Biochemist: The target is an antibiotic biosynthesis monooxygenase from a Caldilineaceae bacterium, possibly just one domain of it. Its sequence is: MIIIGGDMKIKVEHRADAIAAFVAMQQASQAEEGCITYVFSADLEAEDTIHLFEIWEDTETLAAHGQTAHMAAFREKMANYRISANIGRYSAEPAS

The starting design is an 85-residue minibinder: MSKEEAARRLREFFKKRPKKKEEYLKVLREAIETGDYVGLYQFDMKLLAEIAKVDEELANKLFEIFSFFPFNEGSESLEKALAKQ

Predicted structure:
């Protein structure tokens, strides 16, 4: 399994529009084959911070996620809303 | 690992794959010139899948670095580093 996790800083003046884009991306990604988990979450204290957590079956399904039309649309919008990101990729198996 | 070590390992990956390096430089330069980074991201995701087959630690680090693309802060530095070899 591949885990994606981290956070993004967004322009606070665009927060409402950014949230709408995150919701649309989340819903489309959750429908993809090989997507086990896909969620954006607002930080409890920092209004400019959105957390991301994804689990993908394998490297190939994660790569296919990158080719989707909804990913392309999302990245075009986020170019206007995102300041920075700190997102990691991890290879993982269930502990038991 | 540091960004500098990741750049070094990426150059080693491309030493064995000069055609892939040329393709990537082309995509990088196009993104920098046009300001449209969607194609670069799509290439990056496929490239990371290939890298993970031989150097998973590098693929993980590059994913972190590429998360700033398409905001172009790293794209020019990467193009310069790859074009030197």
């Amino acid at each position: 399994m591949i885990i994606i996790g981290g956070d993004m800083k967004i322009k606070v003046e665009h927060r409402a529009d950014a949230i709408a884009a995150f919701v649309a991306m989340q819903q489309a990604s959750q429908a993809e084959e090989g997507c086990i988990t896909y969620v954006f979450s607002a930080d409890l204290e920092a209004e400019d911070t959105i957390h991301l957590f994804e689990i993908w079956e394998d490297t190939e399904t994660l790569a296919a996620h990158g080719q989707t039309a909804h990913m392309a649309a999302f990245r075009e919008k986020m170019a206007n809303y995102r300041i920075s990101a700190n997102i990691g990729r991890y290879s993982a198996e269930p502990a038991s | 690992m540091s960004k500098e070590e990741a750049a070094r390992r990426l150059r080693e990956f491309f030493k064995k794959r000069p055609k892939k390096k040329e393709e990537y430089l082309k995509v990088l330069r196009e993104a920098i010139e046009t300001g449209d980074y969607v194609g670069l991201y799509q290439f990056d995701m496929k490239l990371l899948a290939e890298i993970a087959k031989v150097d998973e630690e590098l693929a993980n680090k590059l994913f972190e670095i590429f998360s700033f693309f398409p905001f172009n802060e790293g794209s020019e530095s990467l193009e310069k580093a790859l074009a030197k070899q």

Where does it sit?

Structural biologist: Its third and fourth helices lie against a site made of target helices, including Gln67, Met71 and Arg75, the loop residue Arg82, and strands carrying Ile4 and Ile87 through Ser91. Every structure and outcome here is computed, so the effects on binding are a model's estimates rather than measurements.

Biochemist: Take p.Glu64Pro, in the binder's fourth helix. Glu64 only grazes target Asn86 and Ile87. What happens to binding?

Structural biologist: Predicted binding increases, and this variant becomes the current lead. Proline merely brushes Ile87, so contacts don't explain the gain. Its ring restricts the backbone, which may favor a shape that suits the target's strand.

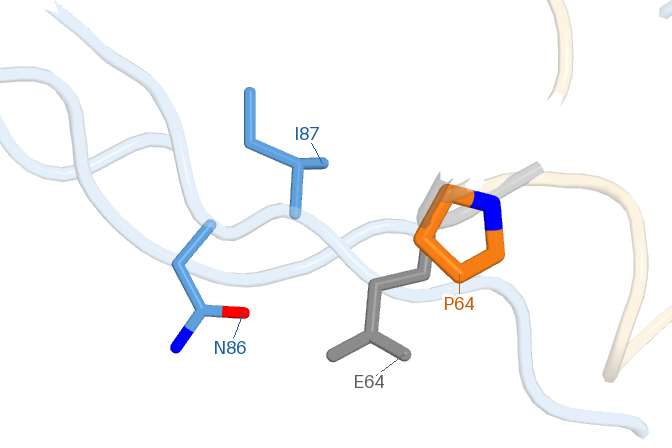
The p.Glu64Pro swap beside target Asn86 and Ile87, with the old side chain gray, the new one orange and target residues blue. Dashes in these pictures mark polar contacts in a single prediction; the discussion ignores those that don't recur across predictions.

Biochemist: Binder Ala49 lightly touches target Thr59 and Ala63, Ala59 grazes target Arg89, and the loop residue Phe69 grazes target Arg75. Is p.Ala49Ser/p.Ala59Gly/p.Phe69Leu a stronger binder?

Structural biologist: No, it's predicted to be far weaker, with no reliable placement on the target. Serine and glycine both favor helices less than alanine does, which might loosen the binding helices, but the three swaps can't be separated.

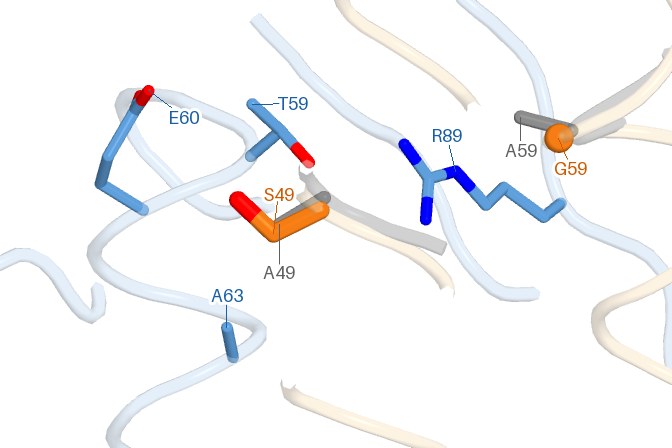
The p.Ala49Ser and p.Ala59Gly swaps with target Thr59, Glu60, Ala63 and Arg89.

Biochemist: Asn60, in the binder's fourth helix, hydrogen-bonds to target Arg89 and Ser91 and rests against Arg89. Is binding better after p.Asn60Phe, or not?

Structural biologist: It's much worse in the prediction, and no convincing complex forms. Phenylalanine is bulky and lacks asparagine's hydrogen-bonding amide, so it probably fits poorly against this polar stretch of strand.

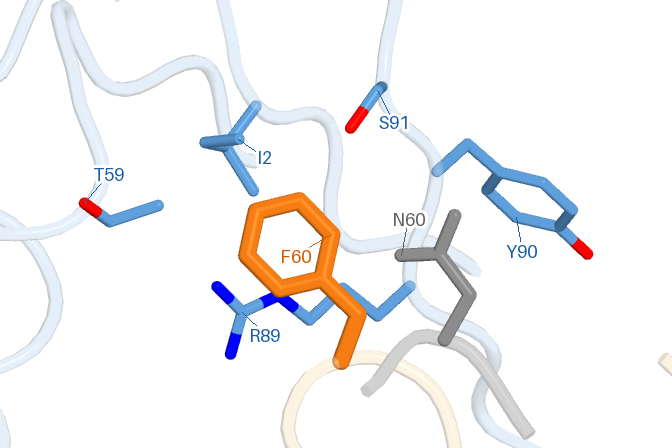
The p.Asn60Phe swap with target Ile2, Thr59, Arg89, Tyr90 and Ser91.

Biochemist: Binder Glu57 and Asn72 make no lasting target contact, while Phe68, in the loop, lies against target Arg82, Ala85 and Ile87. Relative to the current lead, is p.Glu57Arg/p.Phe68Met/p.Asn72Lys tighter or looser?

Structural biologist: Tighter, as modelled, so all three swaps join Pro64 in the current lead. Yet Arg57 and Lys72 make no lasting contact either, Met68 only skims Ala85, and binder Glu56 stops packing against target Ser91. The contacts don't account for the gain, and no single swap can take the credit.

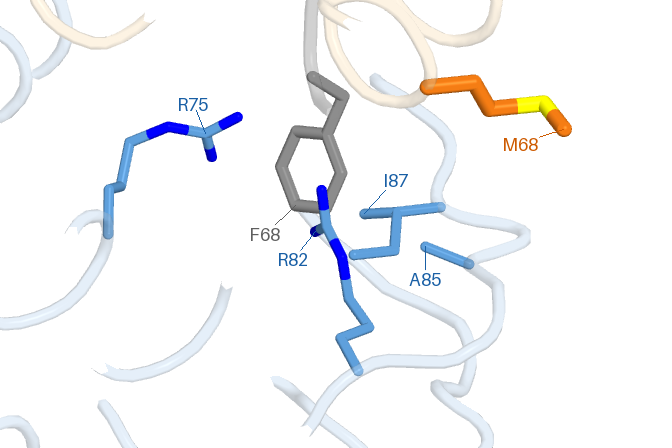
The p.Phe68Met swap with target Arg75, Arg82, Ala85 and Ile87.

Biochemist: Leu48, in the binder's third helix, just reaches target Arg89, and Asn60 still bonds to Arg89 and Ser91. Would you call p.Leu48Val/p.Asn60Arg beneficial, detrimental or neutral?

Structural biologist: Strongly detrimental, by prediction, and the binder finds no dependable position. Arginine is much longer than asparagine and would bring positive charge up against Arg89. That is a plausible cause, though valine, a poorer helix former than leucine, may contribute.

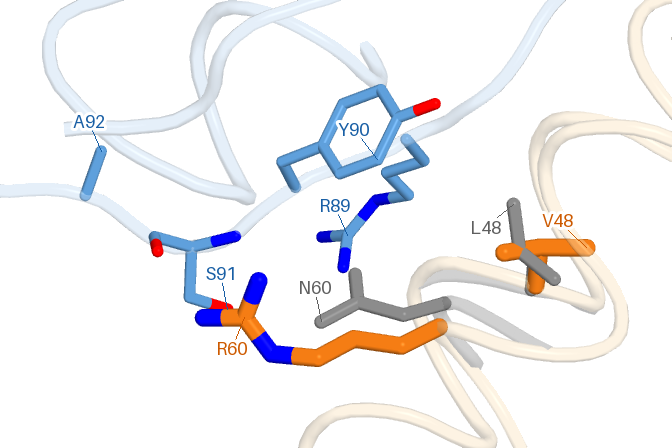
The p.Leu48Val/p.Asn60Arg swaps, overlaid on the earlier pose, with target Arg89, Tyr90, Ser91 and Ala92.

Biochemist: Tyr41, also in the binder's third helix, sits against target Met71 and Arg75. Do you expect p.Tyr41Leu to improve, impair or maintain binding?

Structural biologist: It's expected to impair it. Leucine keeps Arg75 but loses Met71. Binder Met45, Glu56 and Phe69 pick up packing against target Leu62, Ser91 and Ile83, respectively, without making up the difference. The broad aromatic ring seems to span this patch better.

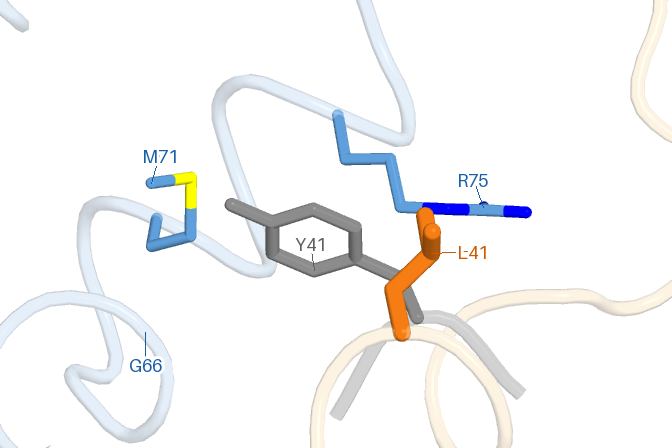
The p.Tyr41Leu swap with target Gly66, Met71 and Arg75.

Biochemist: Suppose we introduce p.Asn60Gln, lengthening by one carbon the side chain that bonds to target Arg89 and Ser91. What does binding do?

Structural biologist: Computed binding falls sharply. Gln60 loses those hydrogen bonds and only brushes target Arg89 and Tyr90. Binder Glu56 also trades its hydrogen bond to Ser91 for a salt bridge with Arg89. Having an amide apparently isn't enough, since it must also sit at the right distance from the backbone.

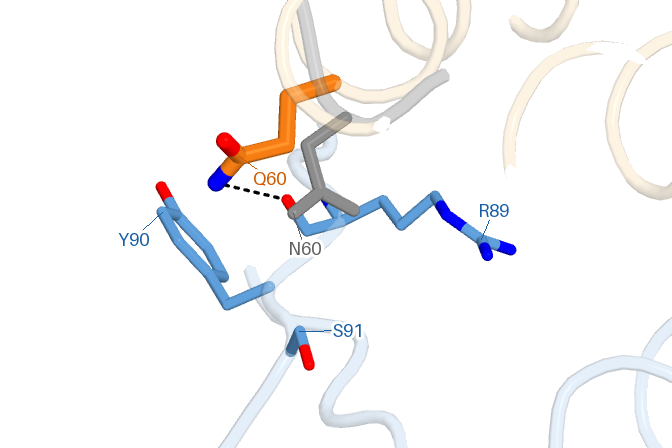
The p.Asn60Gln swap with target Arg89, Tyr90 and Ser91.

Biochemist: In the binder's fourth helix, Phe63 nestles against target Ile4, Ile87, Gly88 and Arg89, while Ser67 grazes Arg75, Arg82 and Ile87. Does p.Phe63Tyr/p.Ser67Glu bind more strongly?

Structural biologist: Yes, it's predicted to be stronger, and it becomes the current lead. Tyr63 keeps the same neighbors. Glu67 forms salt bridges with Arg75 and Arg82, makes a hydrogen bond involving backbone with Arg82, and packs against Ile87. A carboxylate between arginines is an attractive explanation, although neither swap appears alone.

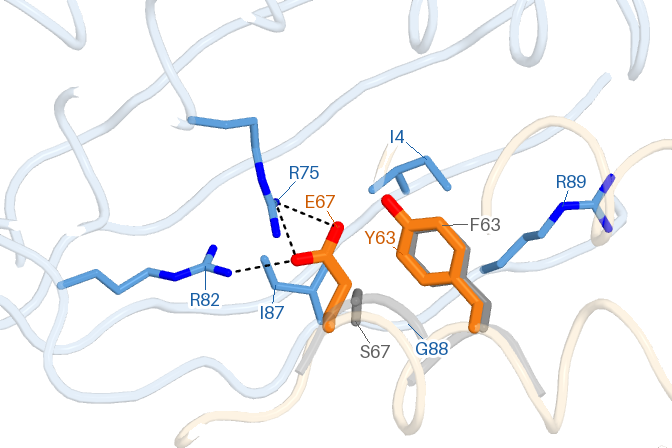
The p.Phe63Tyr/p.Ser67Glu swaps with target Ile4, Arg75, Arg82, Ile87, Gly88 and Arg89.

Biochemist: Binder Val38 rests on the target helix at Ala72, Arg75 and Glu76. Ala59 grazes target Arg89, and Asn60 bonds to Arg89 and Ser91. Is binding any better with p.Val38Lys/p.Ala59Leu/p.Asn60Lys?

Structural biologist: No, the prediction is far worse, with no trustworthy binding arrangement. Losing Asn60 could be enough, given the other replacements there. A charge in place of Val38 or extra bulk at binder position 59 could also hurt, but their shares are unknown.

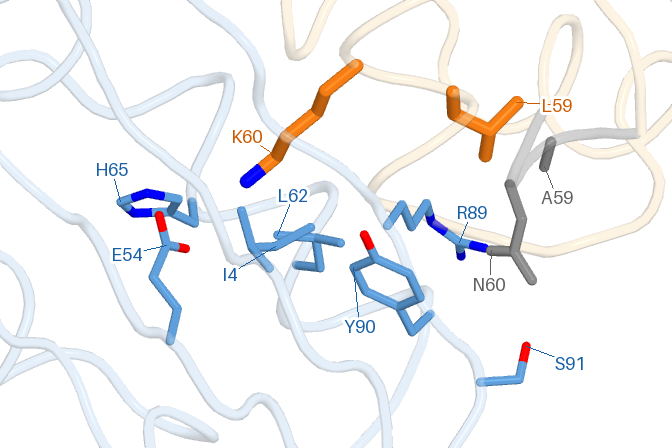
The p.Ala59Leu and p.Asn60Lys swaps, overlaid on the earlier pose, with target Ile4, Glu54, Leu62, His65, Arg89, Tyr90 and Ser91.

Biochemist: Binder Pro64 skims target Ile87 and Gly88, Glu67 pairs with Arg75 and Arg82, and Phe69 now lies against Arg82 and Ser84. Is p.Pro64Asp/p.Glu67Gln/p.Phe69Trp tighter or looser than the current lead?

Structural biologist: Much looser, according to the model. Neutral Gln67 loses the salt bridges and only grazes its partners, Trp69 has no stable contact, and Asp64 brushes target Asn86 and Ile87. Binder Met45 gains packing against target Leu62. The missing charge probably matters, but it goes together with the proline and the loop packing.

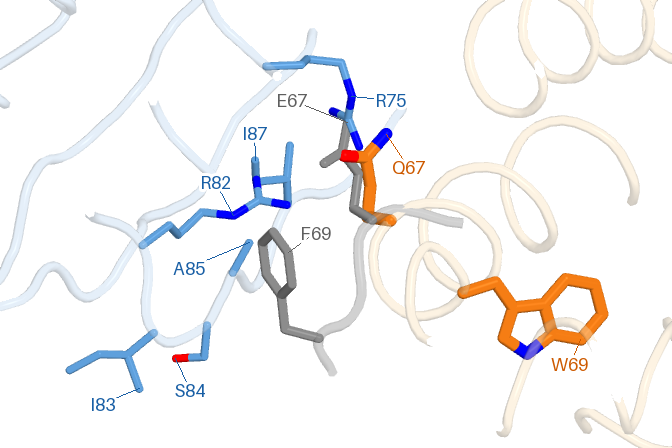
The p.Glu67Gln and p.Phe69Trp swaps with target Arg75, Arg82, Ile83, Ser84, Ala85 and Ile87.

Biochemist: With binder Tyr41 on target Met71 and Arg75, and Phe69 on Arg82 and Ser84, is p.Tyr41Val/p.Phe69Tyr beneficial, detrimental or neutral?

Structural biologist: Predicted to be severely detrimental. Val41 retains only Arg75, and Tyr69 no longer holds on to the target, though binder Met45 again settles against target Leu62. Valine is probably too short to reach Met71, and the loop may not accommodate an added hydroxyl. Either could contribute.

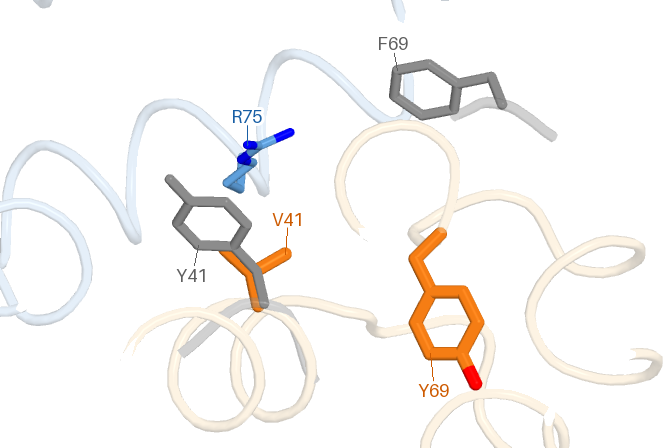
The p.Tyr41Val/p.Phe69Tyr swaps near target Arg75, with the old binder overlaid on the new pose.

Biochemist: Binder Ala49 sits lightly against target Thr59 and Ala63, and Asn60 bonds to Arg89 and Ser91. Should p.Ala49Lys/p.Asn60Gln improve, impair or maintain binding?

Structural biologist: It's predicted to impair it badly, and the model can't place the binder with confidence. Gln60 alone already carries a large penalty in an earlier lead, so this says little about lysine at binder position 49.

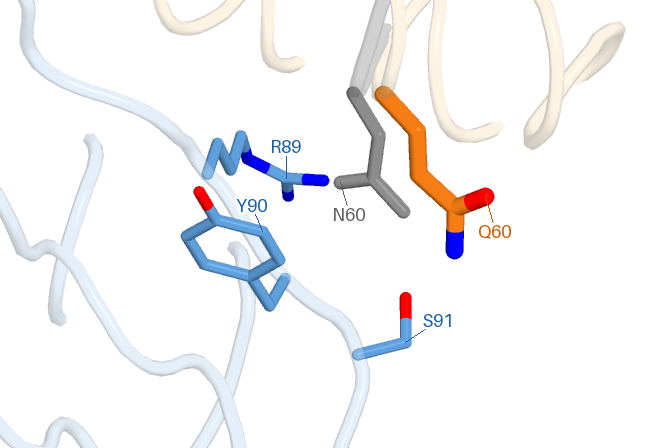
The p.Asn60Gln swap, overlaid on the earlier pose, with target Arg89, Tyr90 and Ser91.

Biochemist: Phe71, in the binder's fifth helix, now only skims target Arg75. What happens to binding with p.Phe71Lys?

Structural biologist: Predicted binding stays about the same, and the current lead is kept. Lys71 makes no persistent contact, which suggests that the ring contributes little at this edge of the interface.

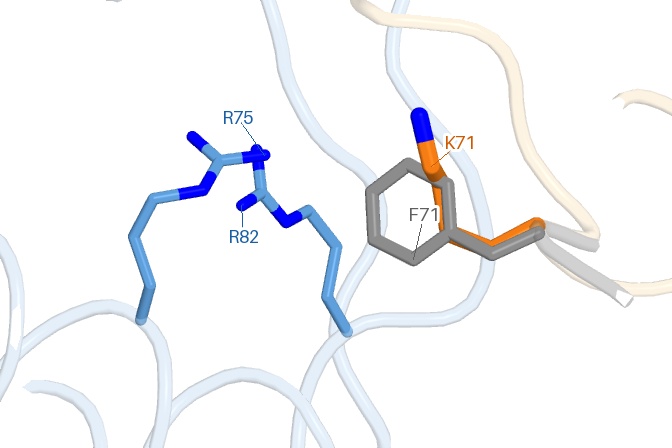
The p.Phe71Lys swap with target Arg75 and Arg82.

Biochemist: Glu56, in the binder's fourth helix, hydrogen-bonds to target Ser91. Is the p.Glu56Gly variant a stronger binder?

Structural biologist: No, it's modelled as weaker. Glycine loses that bond and only grazes target Arg89. It also makes a helix more flexible, so the cost could come from the lost contact, a less stable helix, or both.

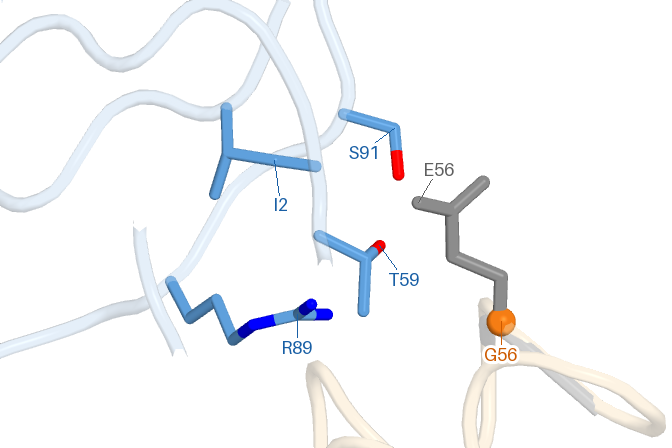
The p.Glu56Gly swap with target Ile2, Thr59, Arg89 and Ser91.

Biochemist: What about p.Tyr41Arg, replacing the ring that covers target Met71 and Arg75? Is binding better or not?

Structural biologist: It's predicted to be worse. Arg41 packs against Arg75 but loses Met71, as leucine and valine do. Binder Met45 gains target Leu62, while Glu67 loses its backbone hydrogen bond with target Arg82. Length alone doesn't seem to substitute for the ring, and like charges may add to the cost.

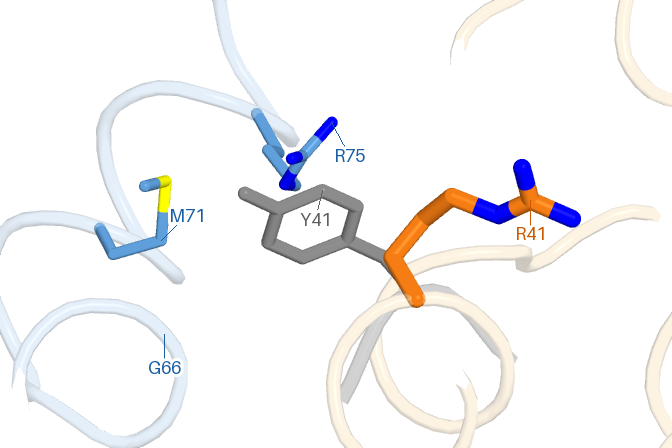
The p.Tyr41Arg swap with target Gly66, Met71 and Arg75.

Biochemist: Ala52, in the binder's third helix, makes glancing contact with target Thr59 and Arg89. Is p.Ala52Glu tighter or looser than the current lead?

Structural biologist: Far looser, in the prediction. Glu52 hydrogen-bonds to Thr59, packs against it and forms a salt bridge with Arg89, so the listed contacts don't explain the drop. Crowding or the cost of partly burying a charge might outweigh them.

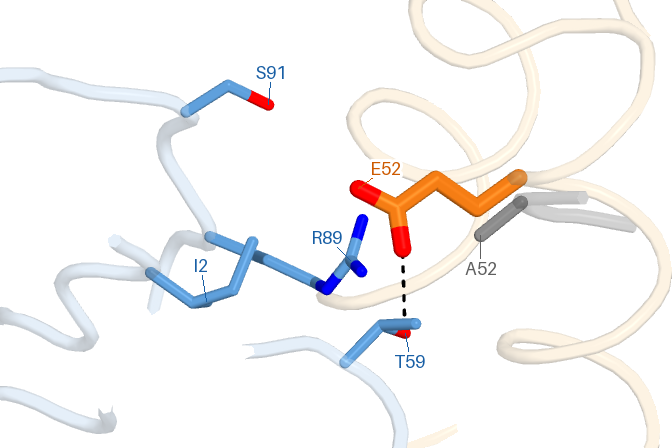
The p.Ala52Glu swap with target Ile2, Thr59, Arg89 and Ser91.

Biochemist: Which design comes out best overall?

Structural biologist: The one carrying p.Glu57Arg/p.Phe63Tyr/p.Glu64Pro/p.Ser67Glu/p.Phe68Met/p.Asn72Lys. It is predicted to bind far better than the start, with a confidently modelled interface. Its sequence is: MSKEEAARRLREFFKKRPKKKEEYLKVLREAIETGDYVGLYQFDMKLLAEIAKVDERLANKLYPIFEMFPFKEGSESLEKALAKQ

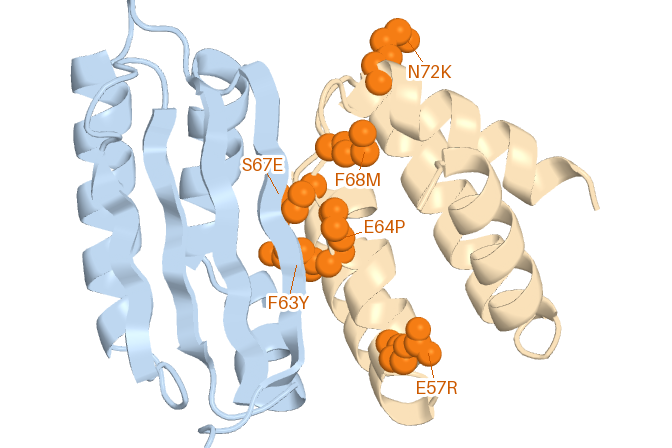
The whole final complex, with the target pale blue, the binder pale orange and side chains that differ from the start as orange spheres.

Biochemist: So what does this target want from a binder?

Structural biologist: Along the target's strands, the predictions favor a short amide, Asn60, bonded to Arg89 and Ser91, with binder Glu56 also reaching Ser91. The best design puts an aromatic ring at 63 over target Ile4 and Ile87 through Arg89, proline at 64, a carboxylate at 67 between target Arg75 and Arg82, and Phe69 against Arg82 and Ser84. The evidence for 63, 67 and 69 comes only from combined swaps.

On the target's helices, they favor binder Tyr41 spanning Met71 and Arg75. Binder Val38 and Met45 supply nonpolar packing nearby, and Gln42 and Lys46 meet target Gln67, though none of these is varied alone. Binder position 71 tolerates lysine.

The predictions argue against larger residues at binder position 60, even glutamine, and against leucine or arginine at 41, glycine at 56 and glutamate at 52. A new salt bridge doesn't guarantee better predicted binding, and where the charge sits appears to matter.